# Editing a minibinder against centromere protein X

The target is centromere protein X from Parabasalia, possibly a single domain of it: MAEEAKFRTATIKAIIESALADQNDDQKLRIPPTTVELIAEYLRCVVVEATERAADVAGDEKVIDESHLEKILPQLLLDIA

The starting minibinder is: MLSREELSRRLSAAPRSSGSGSPAAEAVRIMRALMEAYFTGRDDDPEVIRFLAEFLKMQIENNPRLRRLIES

The predicted pose of the binder on its target:
Amino acid sequence: MAEEAKFRTATIKAIIESALADQNDDQKLRIPPTTVELIAEYLRCVVVEATERAADVAGDEKVIDESHLEKILPQLLLDIA
Amino acid sequence: MLSREELSRRLSAAPRSSGSGSPAAEAVRIMRALMEAYFTGRDDDPEVIRFLAEFLKMQIENNPRLRRLIES
């Protein structure tokens, strides 16, 4: 059985801190470790869903490219919002 | 269901598009980069980290559920 891939929590934490610092330069940000893990899982789910929807559009094509993403991404982004 | 290796192959085989374009084209490019990074395990590449940061920033600005999750 293939093991589940996921983004590293340290990487996700650093990104969240950077993105929120851009929005709240004068605030000290505290991001609970459980929140970082939830966001990493959220990103994994989004990436997996995007990949599955793109693969469905591509069918048996040997390449999944940006044209496939163009077809599925607008609805995907609405669904996760 | 496609294996991780097969998805990595199909994503890596795609030609890159130019970087300029509409916000929708940029979102597509960001998502493709995230997909490739996820399935190839390159989440420590500075370029991938930049794409992840741009995606999360966009989501924080435009996704109330995600913003509430971060602020809770």

Nothing here is measured in a lab: the structures are predicted, and each outcome comes from the model's score for the interface.

1. What does L34I do? Leu34, in the binder's second helix, only grazes target Phe7 and Val47. The variant is level with the starting design by the score, so the start remains the best design so far. Isoleucine brushes the same residues, which suggests that this loose hydrophobic contact accepts either branching pattern.

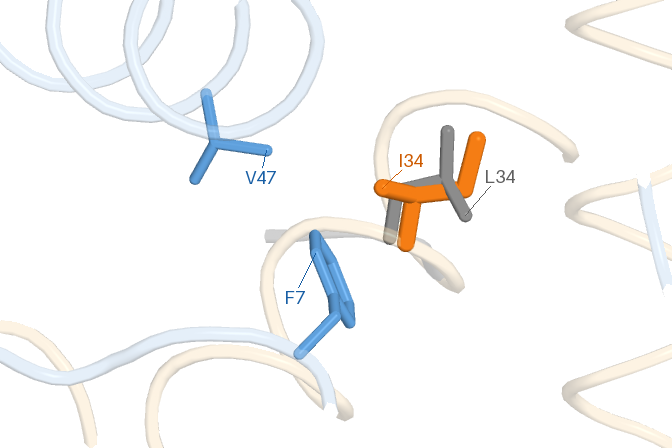
The L34I edit beside target Phe7 and Val47, with the old side chain in gray, the new one in orange and target residues in blue. Each close-up shows one of several predicted models, with close polar atoms joined by dashes; the description keeps to bonds found in a majority of the models.

2. How does R29F fare, trading a positive charge for an aromatic ring? Binder Arg29, also in helix 2, makes glancing contact with target Glu66. By the model, binding is about as likely as before, and the edit is left behind. Phenylalanine finds no steady partner, and the arginine probably contributes little in this design.

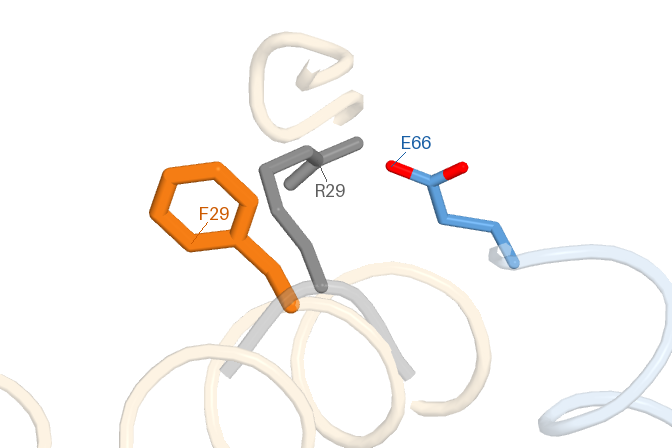
The R29F edit near target Glu66.

3. What happens with M35H? Binder Met35 reaches from helix 2 to target Val47, Thr51 and Leu69. This variant is inferior by the score and is dropped. The model cannot place it on the target with confidence, so its contacts are unknown. A rigid, polar histidine ring may suit this largely hydrophobic patch less well than flexible methionine.

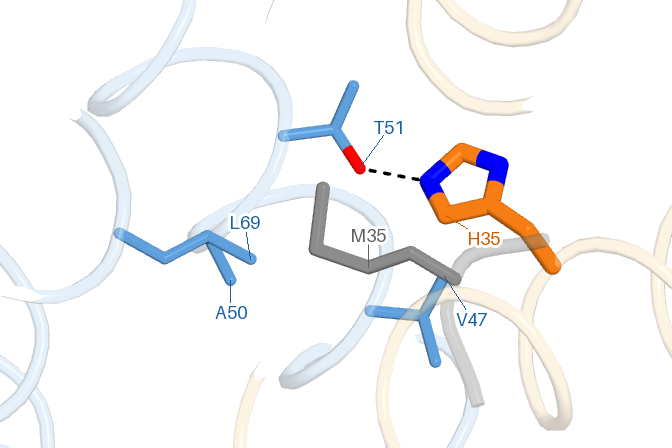
The M35H edit with target Val47, Ala50, Thr51 and Leu69.

4. What is the effect of A14P/V28A/E61A? In the binder, loop residue Ala14 rests on target Asp65, Val28 in helix 2 meets target Glu66, Leu69, Glu70 and Leu73, and Glu61 in helix 3 skims target Gln23. The score is essentially unchanged, and the edits are not kept. Of the new residues, only Ala28 holds a steady contact, with target Glu66. Binder Met31 gains target Val46 and Leu69, which may offset the losses.

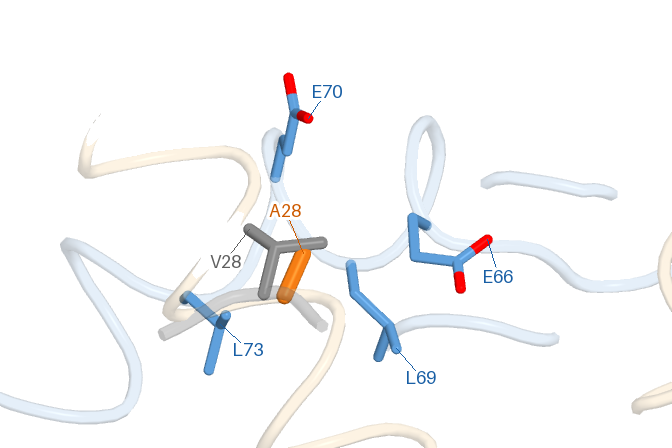
The V28A edit among target Glu66, Leu69, Glu70 and Leu73.

5. Does A14E make a difference? It puts a negative charge in the binder loop where Ala14 leans on target Asp65. The model finds the variant no more or less likely to bind, so alanine stays. Glutamate makes no lasting contact, like proline before it, suggesting that the touch on Asp65 is dispensable.

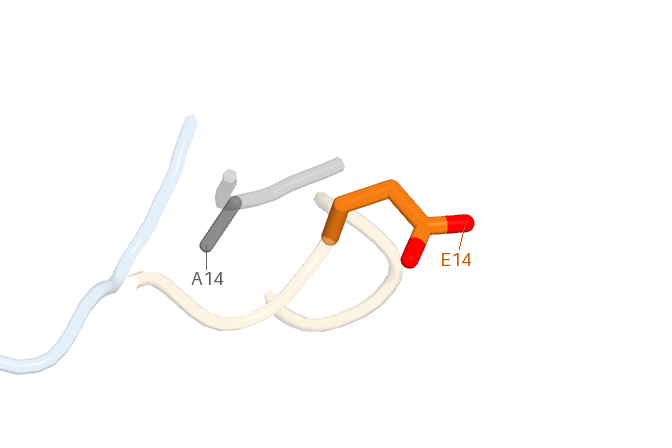
The A14E edit, with the old binder laid onto the new pose and no target residue close enough to draw.

6. What about R65I, in the binder's fourth helix? Arg65 only just reaches target Ala81. By the score this is a tie, and the best design so far stands. Isoleucine has no consistent target contact, so it probably has little hydrophobic surface to bury against here.

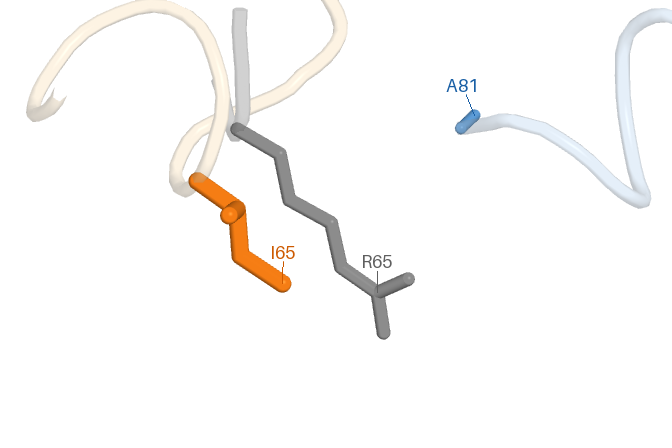
The R65I edit near target Ala81.

7. How does the binder's first helix respond to R4H? Arg4 lies against target Ala5. Predicted binding hardly moves, and the edit is set aside. The shorter histidine loses the contact, which therefore seems to count for little.

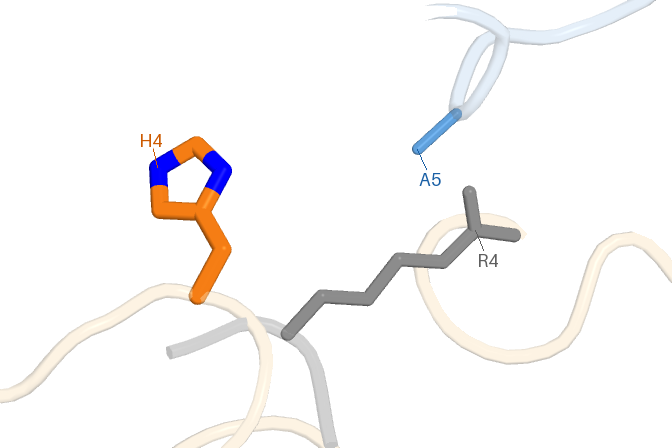
The R4H edit beside target Ala5.

8. What comes of removing a charge with E61Q? Binder Glu61 sits at the edge of the interface, lightly touching target Gln23. The two designs are comparable by the score, so glutamate remains. Glutamine keeps the same faint contact, and the charge appears unimportant there.

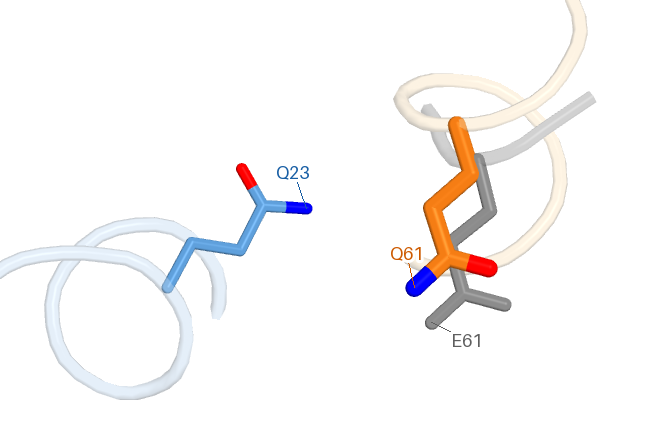
The E61Q edit next to target Gln23.

9. What does S12T bring? Ser12, in binder helix 1, has no steady contact with the target. The variant is superior by the score and becomes the best design so far. Thr12 has no target partner either. Elsewhere, binder Arg32 gains a contact with target Asp65 and a salt bridge to Glu66, while binder Ala14 and Tyr38 lose their packing against target Asp65 and Ala5, respectively. The added methyl group may shift how the binder sits, but no direct contact explains the gain.

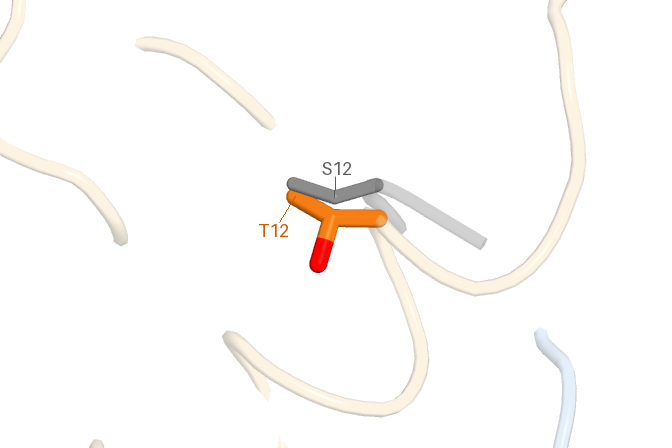
The S12T edit, with no target residue close enough to draw.

10. How does R10L/F39L/L56F compare? Binder Arg10, in helix 1, lies along target Lys62 and Ile64 and hydrogen-bonds to the target backbone at Glu61 and, through its own backbone, at Ile64. Binder Phe39 in helix 2 touches target Thr51, and Leu56 in helix 3 meets target Ile15 and Leu43. By the model, the variant is less likely to bind, and it is discarded. Leu10 keeps the packing without the hydrogen bonds, Leu39 loses its partner, and Phe56 spreads over target Ile15, Ile16, Ala19 and Ile39. The lost bonds are a plausible cost, though the edits cannot be separated here.

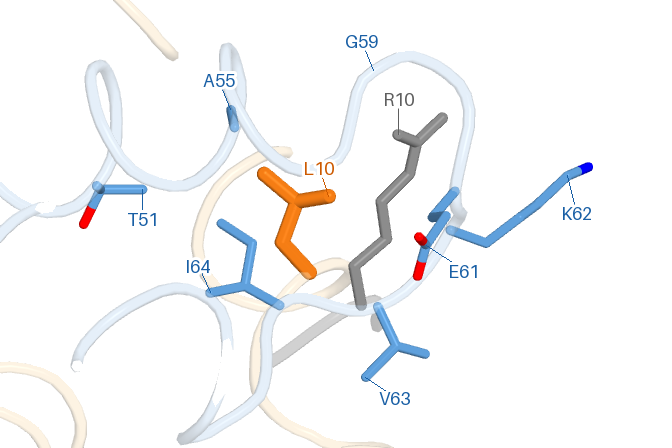
The R10L edit with nearby target residues, including Glu61, Lys62, Val63 and Ile64.

11. Does S72Q matter? Ser72 is the binder's last residue and has no stable hold on the target. The score stays about where it was, and serine is retained. The longer glutamine finds no partner either, as might be expected at a loose chain end.

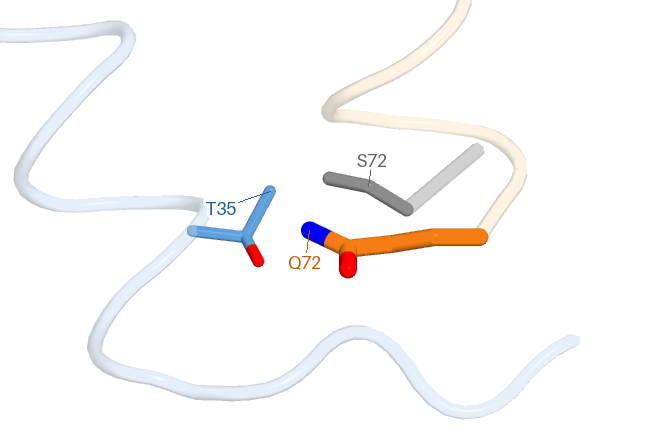
The S72Q edit with target Thr35.

12. What follows from I49M? Ile49, in binder helix 3, sits against target Ile15. The score rates this variant inferior, so isoleucine stays. Methionine contacts target Thr11 instead, and the salt bridge from binder Arg32 to target Glu66 disappears. The compact, branched isoleucine probably holds the hydrophobic contact better than a long, flexible chain does.

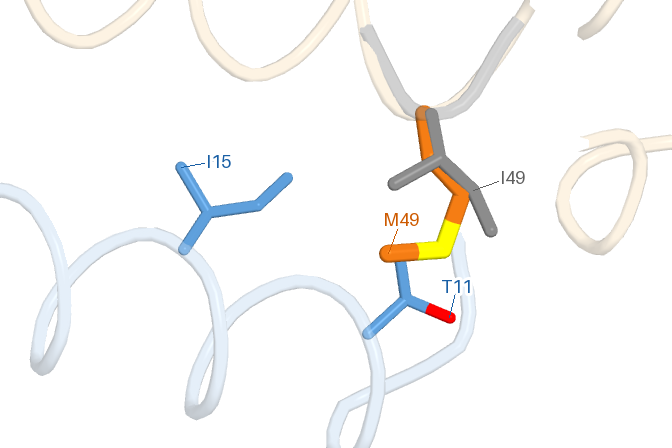
The I49M edit with target Thr11 and Ile15.

13. What does R10Y do on its own? Binder Arg10 hydrogen-bonds to the target backbone at Glu61 and Ile64, although it lies near the like charge of target Lys62. Binding becomes less likely, by the model, and the edit is rejected. Tyrosine keeps only the packing against Ile64, which binder Leu11 now loses. Since leucine also gave up the hydrogen bonds, they seem to be worth more than relief from charge repulsion.

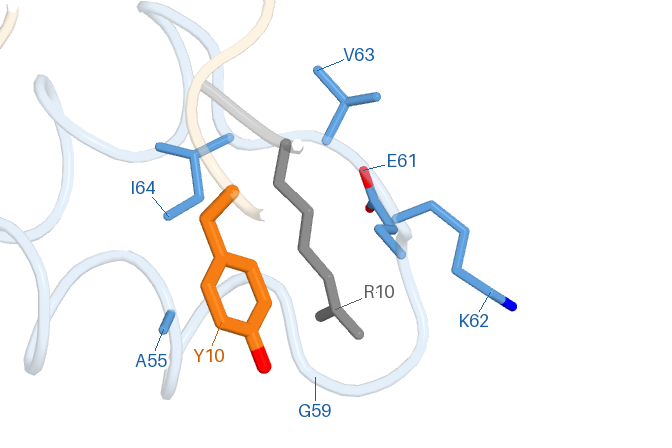
The R10Y edit with nearby target residues, including Gly59, Glu61, Lys62 and Ile64.

14. Where does L11Y/V28M/I60Q lead? Binder Leu11 in helix 1 touches target Ile64, Val28 meets target Glu66, Leu69, Glu70 and Leu73, and Ile60 in helix 3 grazes target Gln23. The result is inferior to the best design so far by the score and is not carried forward. Tyr11 adds target Leu69, Met28 keeps valine's partners, and Gln60 brushes target Leu20 and Gln23. Binder Ser17 loses its backbone hydrogen bond to target Glu66. Two larger side chains may crowd the area around target Leu69, but no single edit can be blamed.

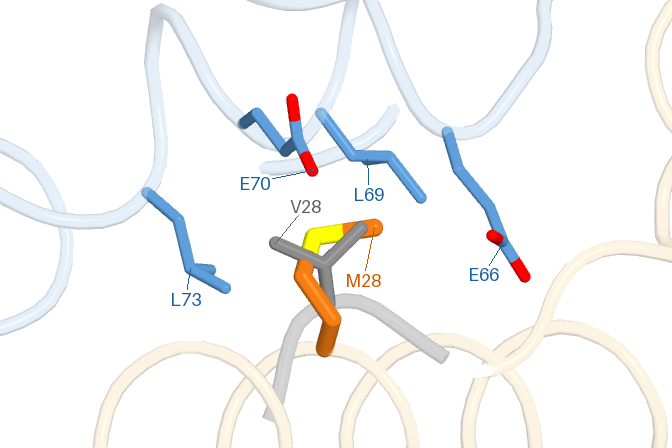
The V28M edit among target Glu66, Leu69, Glu70 and Leu73.

15. What happens when L52G removes a side chain from helix 3? Binder Leu52 nestles against target Phe7 and Ile15. The model finds this variant more likely to bind, making it the best design so far. Gly52 scarcely reaches Ile15, but binder Asp43 gains a backbone hydrogen bond to target Thr11, Tyr38 regains target Ala5, and Arg10 adds target Val63. Glycine usually destabilizes a helix, yet here the freed space may let the binder settle more closely.

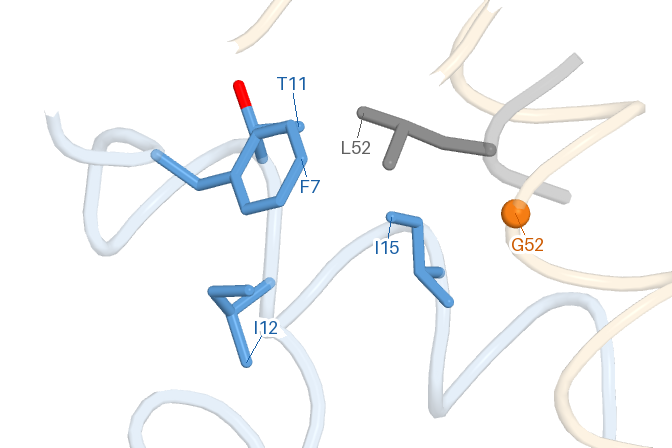
The L52G edit with target Phe7, Thr11, Ile12 and Ile15.

16. How does G52N fare at the same position? Binder Gly52 has only a faint contact with target Ile15. The variant is far inferior by the score, and glycine stays. Asparagine presses against Ile15, while binder Asp43 loses target Phe7 and Tyr38 loses target Val48. The likely trouble is that it refills the space and also sets a polar amide against a hydrophobic surface.

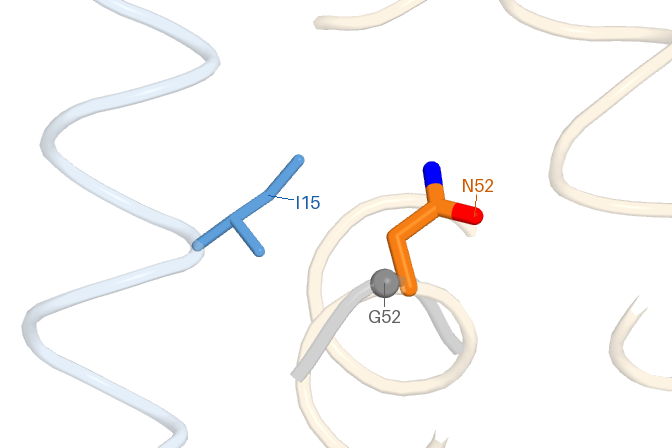
The G52N edit beside target Ile15.

17. What does R16G change? Binder Arg16 lies in the loop after helix 1, without a regular target partner. By the model, this variant is less likely to bind, so arginine is kept. Glycine has no partner either, and the contacts do not explain the drop. A floppier loop or the loss of positive charge near target Glu66 could be responsible.

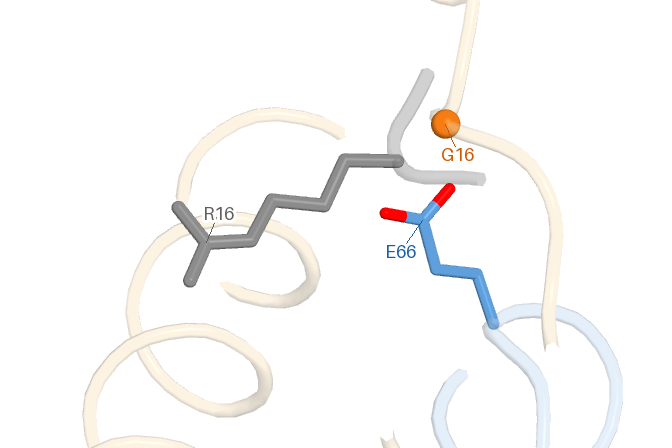
The R16G edit near target Glu66.

18. What is the result of V28A/L69I/I70V? Binder Val28 touches target Glu66, Leu69, Glu70 and Leu73, while in helix 4, binder Leu69 and Ile70 meet target Leu38 and Ile39, respectively. The variant is superior by the score, and all three edits are kept. Ala28 retains target Glu66 and Leu69, Ile69 spans target Leu38 and Ile39, and Val70 only skims target Leu20, Thr35 and Ile39. Binder Met31 gains target Val46 and Leu69, and binder Arg32 regains target Asp65. Smaller side chains may let their neighbors fit better, but V28A also appeared in a neutral variant, and the credit belongs to the set.

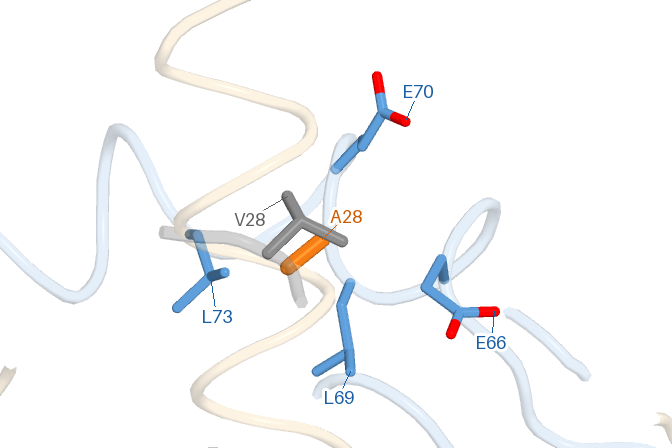
The V28A edit with target Glu66, Leu69, Glu70 and Leu73.

The best design overall carries S12T/V28A/L52G/L69I/I70V. It is far superior to the start by the score, and its interface is predicted with confidence. Its sequence is: MLSREELSRRLTAAPRSSGSGSPAAEAARIMRALMEAYFTGRDDDPEVIRFGAEFLKMQIENNPRLRRIVES

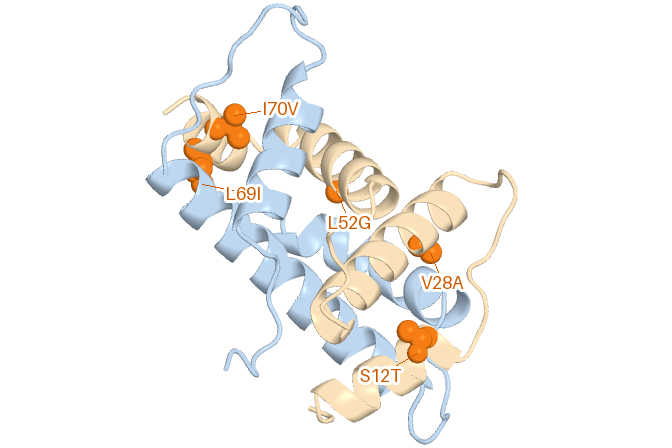
The whole final complex, with the target in pale blue, the binder in pale orange and the side chains that differ from the start as orange spheres.

So what does this target want? The predictions favor a broad hydrophobic face. In binder helix 2, Met31 and Met35 cover target Val46, Ala50, Thr51, Leu69 and Leu73, while Tyr38 lies among target Phe7, Arg44, Val47 and Val48. In helix 3, Ile49, Phe55 and Leu56 cover the surface around target Ile15, Ile39 and Leu43. In helix 4, Leu66 and Ile69 reach target Tyr42, Leu38 and Ile39. Single edits support methionine over histidine at binder position 35 and isoleucine over methionine at 49, while the case for the others rests mainly on modelled contacts.

Around that face, the predictions favor polar anchors. The best supported is binder Arg10, hydrogen-bonded to the target backbone. Binder Arg32, Asp43 and Lys57 form modelled salt bridges with target Glu66, Arg8 and Asp22, respectively, though no variant tests them.

The predictions also favor glycine at binder position 52, threonine at 12 and arginine at 16, despite little or no direct contact, and they accept a small residue at 28. The substitutions tried at binder positions 4, 14, 29, 34, 61, 65 and 72 make little difference. What to avoid, by the model, is a polar side chain against the hydrophobic patches at binder positions 35 and 52, bulk at 52, and any replacement for Arg10 that gives up its hydrogen bonds.